The starting design was a 112-residue nanobody directed against a DUF2203 family protein from a Chloroflexota bacterium. All structures and effects on binding described here were computed, and none was tested experimentally.

Target sequence: MPSDLASRIERFAEMAEDLEAYLDERAELVELFIRRELIEDALRAGAELAAADRARLDAADAKLLRRRRRLLRRFPELFEDRPADVPRVYWWWYLDEGPRVREEPVAGAKER

Starting nanobody: EVQLVESGGGLVQAGGSLRLSCVASGIPLRLSLLAWYRQPPGNERDWVATIIGNIIDYADSVKGRFTVSRDNAKNTLYLQMNSLEPEDTATYYCWDKIDDIWGQGTLVTVSS

Computed backbone of the complex, before any changes:
Amino acid sequence: MPSDLASRIERFAEMAEDLEAYLDERAELVELFIRRELIEDALRAGAELAAADRARLDAADAKLLRRRRRLLRRFPELFEDRPADVPRVYWWWYLDEGPRVREEPVAGAKER
Amino acid sequence: EVQLVESGGGLVQAGGSLRLSCVASGIPLRLSLLAWYRQPPGNERDWVATIIGNIIDYADSVKGRFTVSRDNAKNTLYLQMNSLEPEDTATYYCWDKIDDIWGQGTLVTVSS
Repeated sequence: MPSDLASRIERFAEMAEDLEAYLDERAELVELFIRRELIEDALRAGAELAAADRARLDAADAKLLRRRRRLLRRFPELFEDRPADVPRVYWWWYLDEGPRVREEPVAGAKER
Repeated sequence: EVQLVESGGGLVQAGGSLRLSCVASGIPLRLSLLAWYRQPPGNERDWVATIIGNIIDYADSVKGRFTVSRDNAKNTLYLQMNSLEPEDTATYYCWDKIDDIWGQGTLVTVSS
């Protein structure tokens, strides 16, 4: 049975909270990334999110960004062999491009 | 809803080859964490291989003999099985870890 959005956020946040403990295998990191994609796609399709769930998602995203250098060091091939067709809005796939990968462009900004 | 349908099983002589298919619907293959499992008669399901984006991991018992690939246009995951041995006899399942969805399975029988 497919999980609802709140449950998917809770699972993603739990994995991100234990990021250092879960980085024994690259498959766990890719699972984290795929779960984040599903959340993003639901939000872009117009799913509503309670404030608490938004805060949980934001905290988890921030944890991922704070740990980007460790992720790059542990699993460099994940970013080197990134699928070519991954949209840039899925910024977690592009952590190798710097700490500002999530920030929206200021000049010429467009909707994501 | 996500559905997975396996096909391509059958009877094959030892040393032979088969290609299994897993057709996914309800989710783009790129957004899935898919795995092949197999269940030998009277035994538990054993992990065979996992595909996540461009990353493919294999169980030691099948490395070098089995190859996973995908066709995103057909939303289909493949398992190419070469140099089959009687120990490869099993029902083969495709599994989506994200939503915990299993296919119905396809039986592979390898005769000596």

Residues are numbered sequentially along each chain, not by an antibody scheme. The nanobody lay against a largely helical surface. In CDR1, Arg30 formed a salt bridge with target Glu37, Leu31 packed against target Glu37 and Leu38, and Leu33 against target Glu31. In CDR2, Ile52 met target Val30 and Ile34, Asn54 met target Pro83, and Ile55 met target Arg26. In CDR3, Lys97 paired with target Glu31, Ile98 rested on target Arg35 and Leu38, and Asp99 touched target Pro2 and paired with target Arg8.

## Variant 1

Binder isoleucine 55, which packed against target Arg26, was changed to glutamine. Owing to this change, the complex was predicted to weaken. No reliable binding pose emerged, and Ile55 was kept. A polar amide may be a poor substitute for a branched hydrocarbon against the aliphatic stem of an arginine.

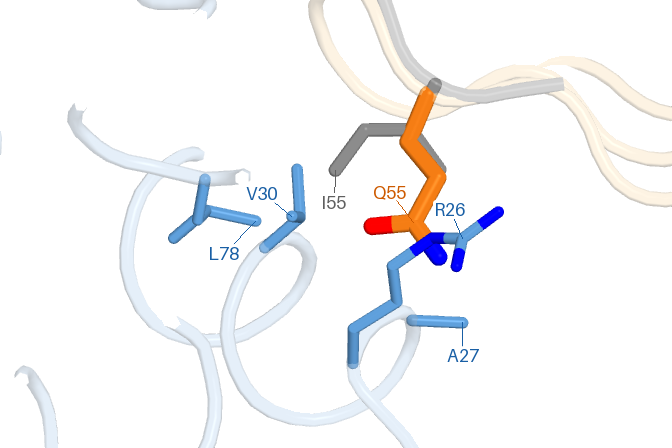
Isoleucine 55 to glutamine, overlaid on the earlier pose near target Arg26, Ala27 and Val30, with the old side chain gray, the new one orange and target residues blue. Here and below, any dashes link polar atoms that lie close in one sampled model; the text goes by what most predictions agree on, which may be fewer bonds.

## Variant 2

Binder leucine 31, lying against target Glu37 and Leu38, was changed to tyrosine. The variant was predicted to bind more tightly than the starting design. Tyr31 kept both contacts, reached target Ile34 and hydrogen-bonded to target Asp41. A polar tip able to meet this acidic stretch of helix probably helped, and Tyr31 was carried forward.

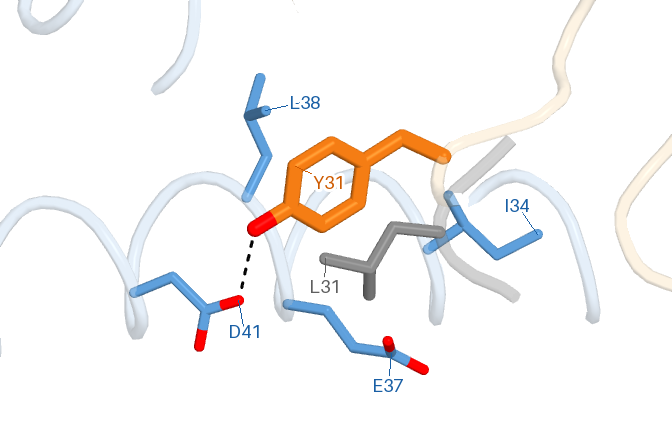
Leucine 31 to tyrosine, with target Ile34, Glu37, Leu38 and Asp41.

## Variant 3

Binder leucine 33, now touching target Glu31 and Ile34, was changed to histidine. In silico, affinity declined relative to the best design so far. His33 hydrogen-bonded to target Glu31 but lost target Ile34, while binder Ile52 gained packing on target Ile34 and binder Ile98 on target Glu31. In this setting the hydrogen bond apparently did not repay the leucine's packing, and Leu33 stayed.

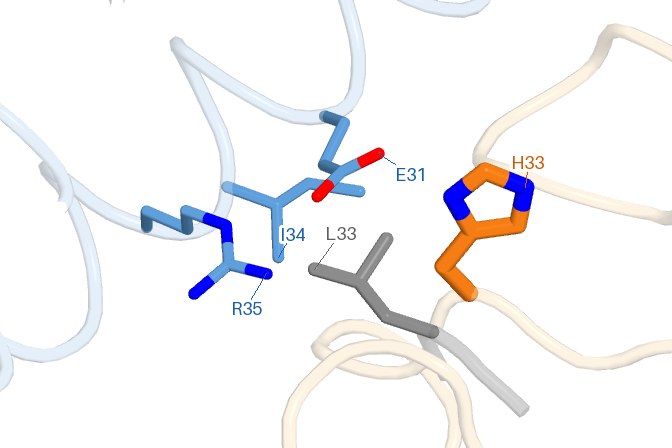
Leucine 33 to histidine, with target Glu31, Ile34 and Arg35.

## Variant 4

Binder leucine 33 was changed to serine, and lysine 97 to tyrosine. The leucine had packed on target Glu31 and Ile34; the lysine had formed a salt bridge with target Glu31 and a backbone hydrogen bond with target Arg35. Together the changes were predicted to reduce affinity sharply. The variant could not be placed with confidence and was dropped. Altering both partners of target Glu31 may have been too disruptive, but their separate effects were unresolved.

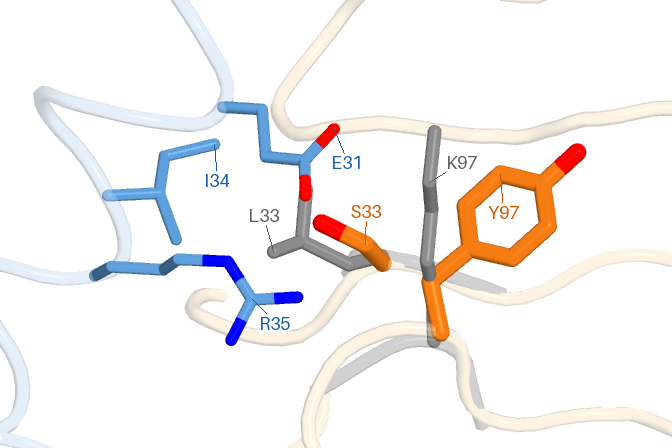
Leucine 33 to serine and lysine 97 to tyrosine, overlaid on the earlier pose with target Glu31, Ile34 and Arg35.

## Variant 5

Binder tyrosine 31, which contacted target Ile34, Glu37, Leu38 and Asp41, was changed to proline. With this change, the modelled complex weakened. Its pose was uncertain, and Tyr31 was retained. Proline cannot donate a hydrogen bond and restricts the backbone, either of which could have unsettled CDR1.

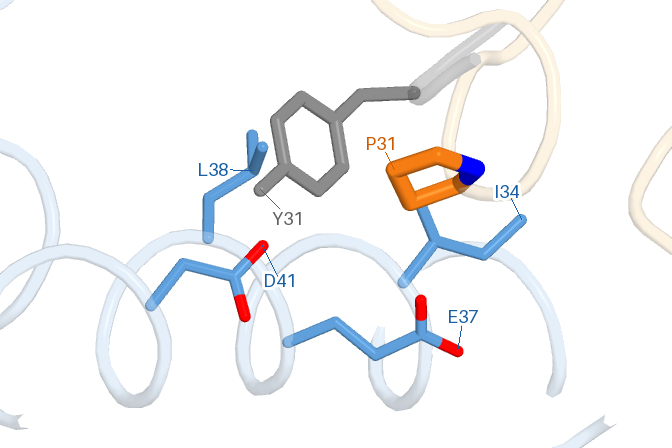
Tyrosine 31 to proline, with target Ile34, Glu37, Leu38 and Asp41.

## Variant 6

Binder leucine 33, against target Glu31 and Ile34, was changed to arginine. Compared with the best design so far, the variant was expected to bind far more weakly. No dependable pose was found, and the change was discarded. Although arginine complements glutamate in charge, its broad guanidinium group may not have fitted here.

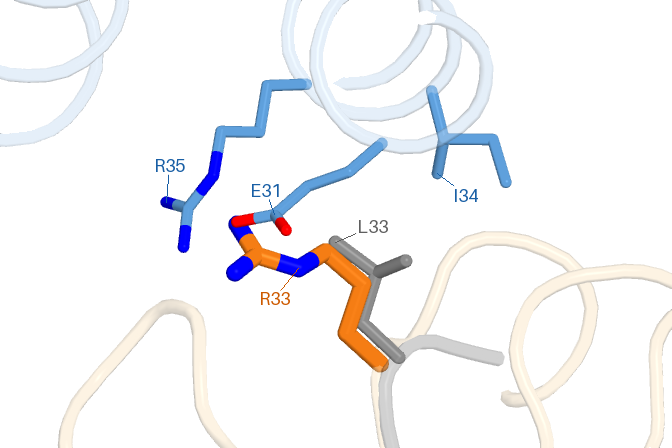
Leucine 33 to arginine, overlaid on the earlier pose with target Glu31, Ile34 and Arg35.

## Variant 7

Binder aspartate 99, salt-bridged to target Arg8, was changed to glutamate. Computed affinity was on par with the best design so far. Glu99 kept the salt bridge, packed on target Pro2 and hydrogen-bonded to the side chain and backbone of target Ser3. Either acid seemed adequate, and contacts with the possibly mobile N-terminus brought no evident benefit. Asp99 remained.

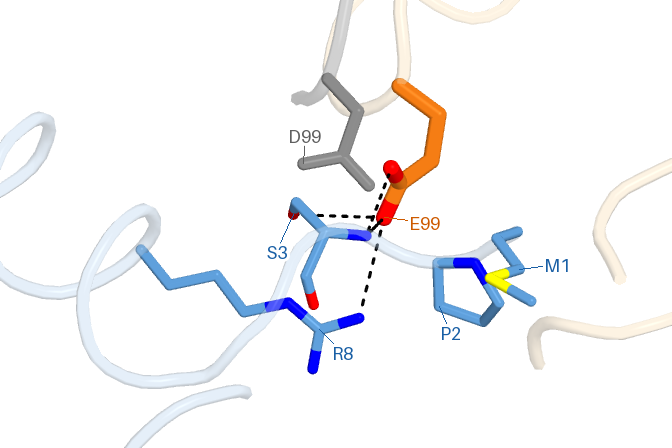
Aspartate 99 to glutamate, with target Met1, Pro2, Ser3 and Arg8.

## Variant 8

Binder tyrosine 31, which packed on target Ile34, Glu37 and Leu38 and hydrogen-bonded to target Asp41, was changed to glutamine. This was predicted to be an affinity-enhancing change. Gln31 hydrogen-bonded to both Glu37 and Asp41 of the target while still resting on its Leu38, and binder Asp99 gained contacts with target Pro2 and Ser3. A neutral amide able to donate to both carboxylates probably suited the site better than a ring did. Gln31 was carried forward.

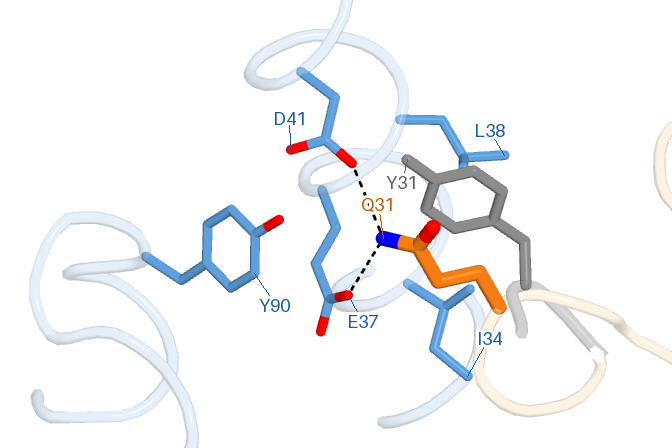
Tyrosine 31 to glutamine, with target Ile34, Glu37, Leu38, Asp41 and Tyr90.

## Variant 9

Binder isoleucine 98, resting on target Leu38, was changed to tyrosine. As a result, the complex was predicted to weaken greatly. Tyr98 touched Arg8, Arg35 and Leu38 of the target, so the contacts alone did not explain the loss. The ring may have been too bulky to sit comfortably, and Ile98 was kept.

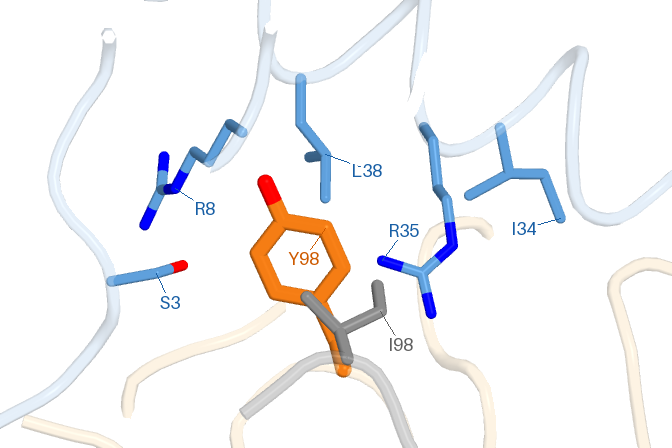
Isoleucine 98 to tyrosine, with target Ser3, Arg8, Ile34, Arg35 and Leu38.

## Variant 10

Binder isoleucine 101, which only grazed target Met1, was changed to methionine. The variant and the best design so far were predicted to bind about equally. Met101 packed against target Met1, but contact with the very end of a chain may be worth little. Ile101 stayed.

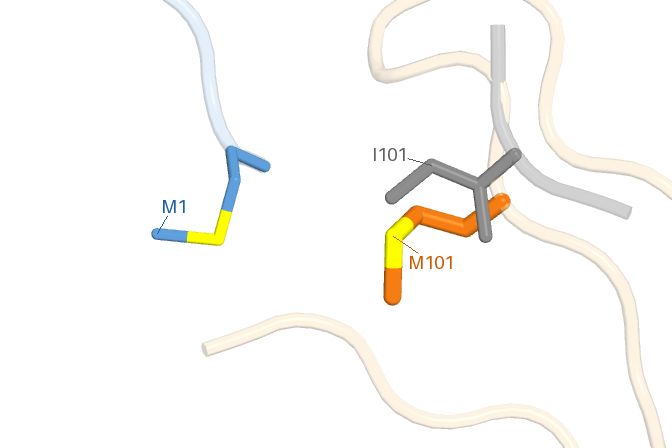
Isoleucine 101 to methionine, with target Met1.

## Variant 11

Binder leucine 33 was changed to histidine, and glycine 53 to methionine. The leucine had packed on target Glu31 and Ile34, whereas the glycine had scarcely reached target Val30 and Ile34. In silico, affinity improved over the best design so far.

Met53 extended into a hydrophobic patch formed by target Val30, Ile34, Pro83 and Trp93, and His33 packed against and hydrogen-bonded to target Glu31. Binder Ile52 gained target Ala27, binder Ile98 traded target Leu38 for Glu31, and binder Lys97 came close to the like-charged target Arg35. Histidine alone had been unfavorable in variant 3, so methionine may have supplied the cover of target Ile34 that histidine gave up. However, Met53 was never tried alone and position 31 had since changed, so the gain could be assigned only to the pair. Both were carried forward.

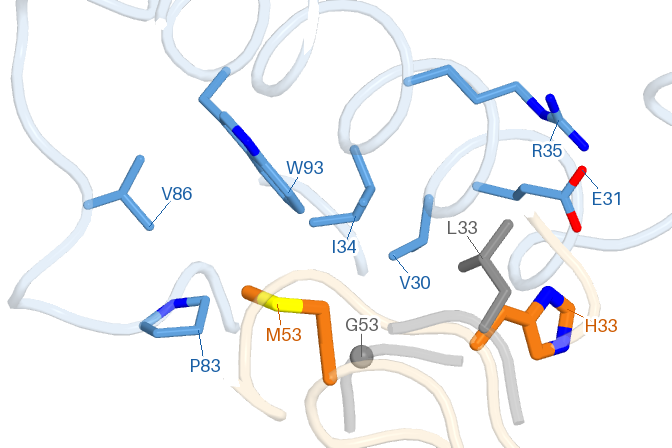
Leucine 33 to histidine and glycine 53 to methionine, with target Val30, Glu31, Ile34, Arg35, Pro83 and Trp93.

## Variant 12

Binder asparagine 54, in marginal contact with target Asp81, was changed to lysine. The change was affinity-neutral in the prediction. Lys54 also only skimmed target Asp81 and formed no salt bridge, suggesting that a nearby opposite charge was not enough. Asn54 was retained.

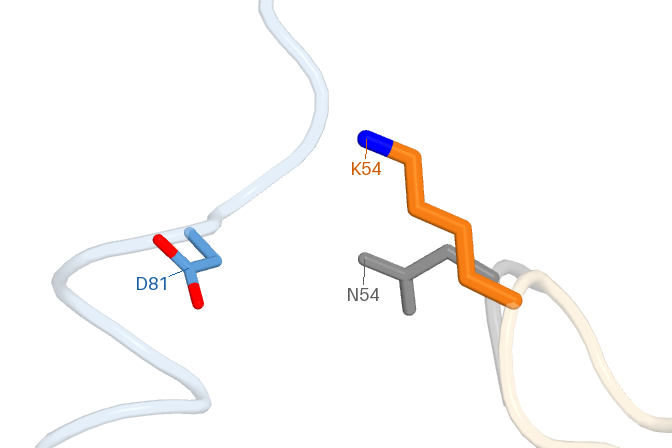
Asparagine 54 to lysine, with target Asp81.

## Variant 13

Binder isoleucine 98 was changed to valine, and aspartate 99 to tyrosine. The isoleucine had packed on target Glu31, Ile34 and Arg35; the aspartate had contacted target Pro2 and Ser3 and paired with target Arg8. Owing to these changes, the modelled complex weakened. Val98 no longer reached target Ile34, and Tyr99 exchanged the aspartate's contacts for packing on target Leu38. Binder Ile27 and Ile101 also lost their packing. The shorter side chain and the missing salt bridge could each have contributed, and neither change was kept.

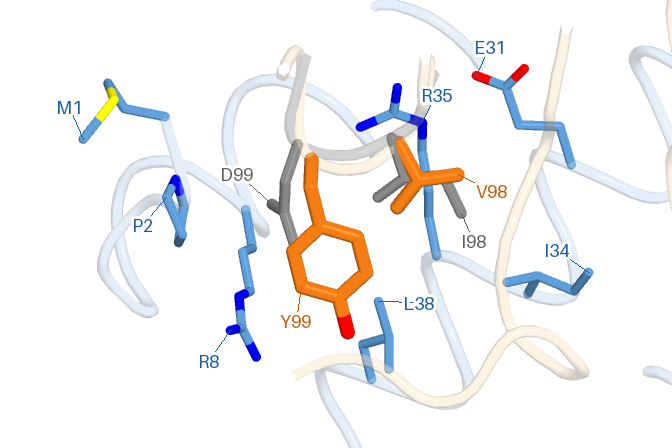
Isoleucine 98 to valine and aspartate 99 to tyrosine, with target Pro2, Arg8, Glu31, Ile34, Arg35 and Leu38.

## Variant 14

Binder arginine 30, salt-bridged to target Glu37, was changed to glycine, and glutamine 31, hydrogen-bonded to target Glu37 and Asp41, to phenylalanine. The variant was predicted to bind much more weakly than the best design so far. It adopted no convincing pose and was set aside. Neither new side chain could offer these acids a charge or hydrogen bond, a plausible cause that could not be divided between the two.

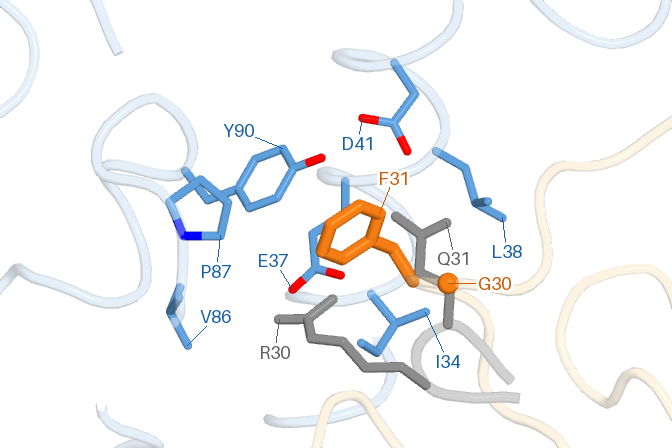
Arginine 30 to glycine and glutamine 31 to phenylalanine, with target Ile34, Glu37, Leu38 and Asp41.

## Variant 15

Binder isoleucine 52, against target Ala27, Val30 and Glu31, was changed to leucine, and methionine 53, against target Val30, Ile34, Pro83 and Trp93, to phenylalanine. Computed affinity fell below that of the best design so far. Leu52 kept the same partners, but Phe53 missed target Ile34, and binder Ile98 moved from target Glu31 and Ile34 to Leu38. Poorer cover of target Ile34 may explain the decline, although neither change was isolated. Both were rejected.

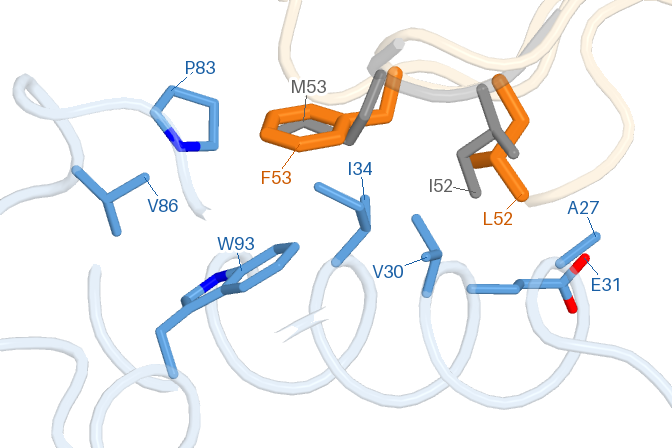
Isoleucine 52 to leucine and methionine 53 to phenylalanine, with target Ala27, Val30, Glu31, Ile34, Pro83 and Trp93.

## Variant 16

Binder histidine 33, which packed on and hydrogen-bonded to target Glu31, was changed to lysine. This was expected to be an affinity-neutral change. Lys33 formed a salt bridge with target Glu31, while binder Ile98 lost contact with that residue, and the two effects may have cancelled. The contrast with arginine in variant 6 could reflect lysine's slimmer end group or the intervening changes. His33 stayed.

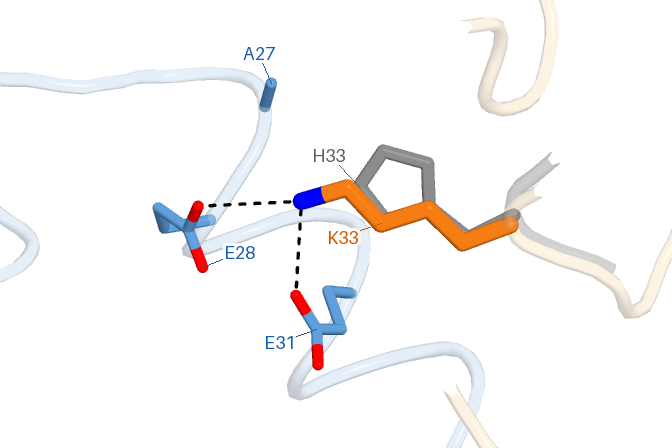
Histidine 33 to lysine, with target Ala27, Glu28 and Glu31.

## Variant 17

Binder lysine 97, salt-bridged to target Glu31 but close to target Arg35, was changed to histidine. With this change, the complex was predicted to hold much as before. His97 hydrogen-bonded to target Glu31 without the like-charge approach to Arg35, so relief of repulsion may have offset the lost salt bridge. Elsewhere, binder His33 lost packing, binder Asp99 lost its bond to target Ser3, and binder Asp57 neared the like-charged target Glu25. Lys97 was retained.

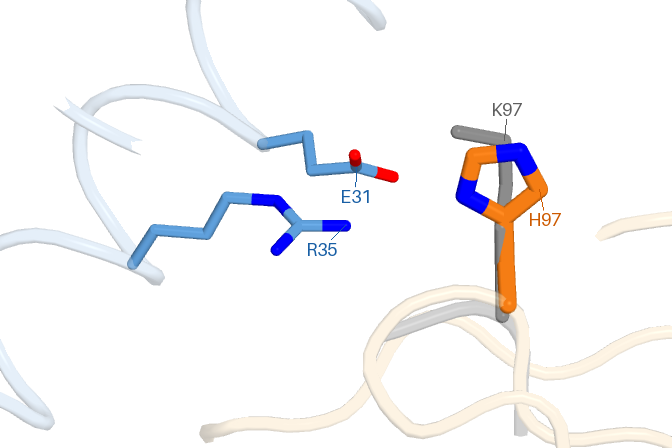
Lysine 97 to histidine, with target Glu31 and Arg35.

## Variant 18

Binder glutamine 31, hydrogen-bonded to target Glu37 and Asp41, and aspartate 99, paired with target Arg8, were both changed to glutamate. Against the best design so far, predicted binding was far weaker. No trustworthy pose was obtained, and the variant was dropped. Glu99 alone had been tolerated in an earlier background, which pointed to repulsion between the new acid at position 31 and the target's acids, though that change was not tried separately.

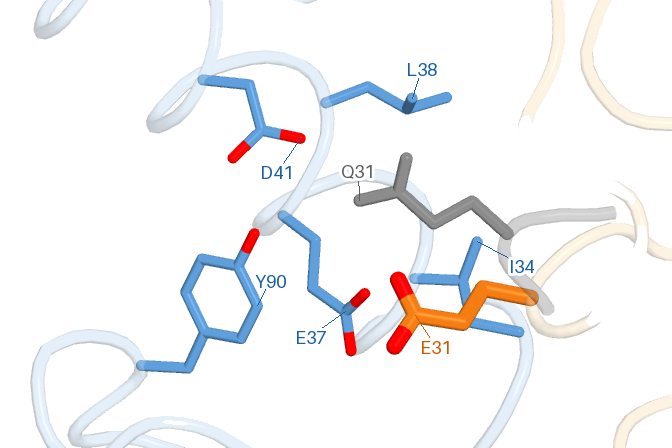
Glutamine 31 to glutamate, with target Ile34, Glu37, Leu38, Asp41 and Tyr90.

## Variant 19

Binder isoleucine 98, packed on target Glu31, Ile34 and Arg35, was changed to aspartate. In silico, affinity declined steeply relative to the best design so far. Asp98 made no lasting contact, and the nanobody shifted. Binder Ile27, His33 and Ile52 lost packing contacts, although Ile52 gained target Ile34 and binder Asn54 hydrogen-bonded to the backbone of target Asp81. A short acid probably suited neither the nonpolar surface nor the neighboring target Glu31. Ile98 was kept.

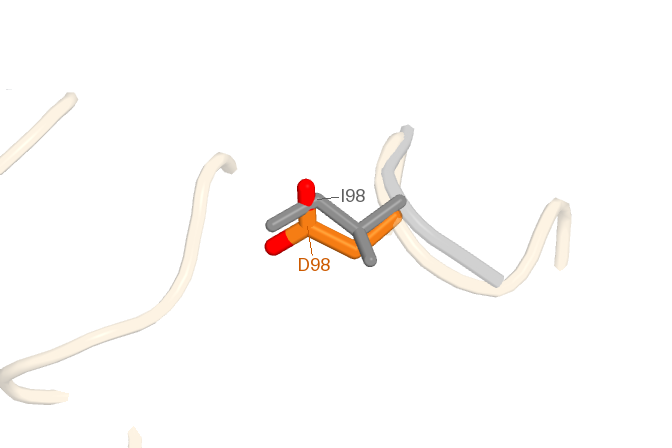
Isoleucine 98 to aspartate, with the earlier binder overlaid on the new pose and no target residue near enough to be drawn.

## Final design and the target's preferences

The best design overall was variant 11, which differed from the start by leucine 31 to glutamine, leucine 33 to histidine and glycine 53 to methionine. It was predicted to bind far better than the starting design, with a confidently modelled interface.

Final nanobody: EVQLVESGGGLVQAGGSLRLSCVASGIPLRQSHLAWYRQPPGNERDWVATIIMNIIDYADSVKGRFTVSRDNAKNTLYLQMNSLEPEDTATYYCWDKIDDIWGQGTLVTVSS

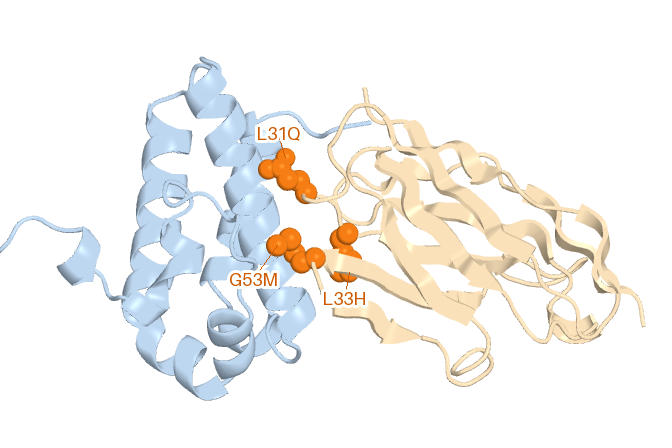
The final complex, with the target pale blue, the binder pale orange and the side chains that differ from the start shown as orange spheres.

The predictions favored a binder that covered the target's hydrophobic patch and met the surrounding charges with suitable polar groups. Binder Ile52, Met53 and Ile55 covered the surface running from target Arg26 through Val30 and Ile34 to Pro83 and Trp93, with Met53 favored in combination with His33. Binder position 98 called for a medium-sized aliphatic side chain, with isoleucine far ahead of tyrosine or aspartate.

Target Glu37 and Asp41 were best served by a neutral hydrogen-bond donor, glutamine, at binder position 31, beside Arg30. Target Glu31 accepted histidine or lysine at either binder position 33 or 97 in the final background, and target Arg8 accepted either acid at position 99. The substitutions tried at binder positions 54 and 101 made little difference.

The predictions argued against proline and probably an acid at binder position 31, arginine at 33, glutamine at 55, and stripping the polar groups from 30 and 31 together. Additional contacts did not by themselves raise predicted affinity; the favored side chains matched their sites in both size and chemistry.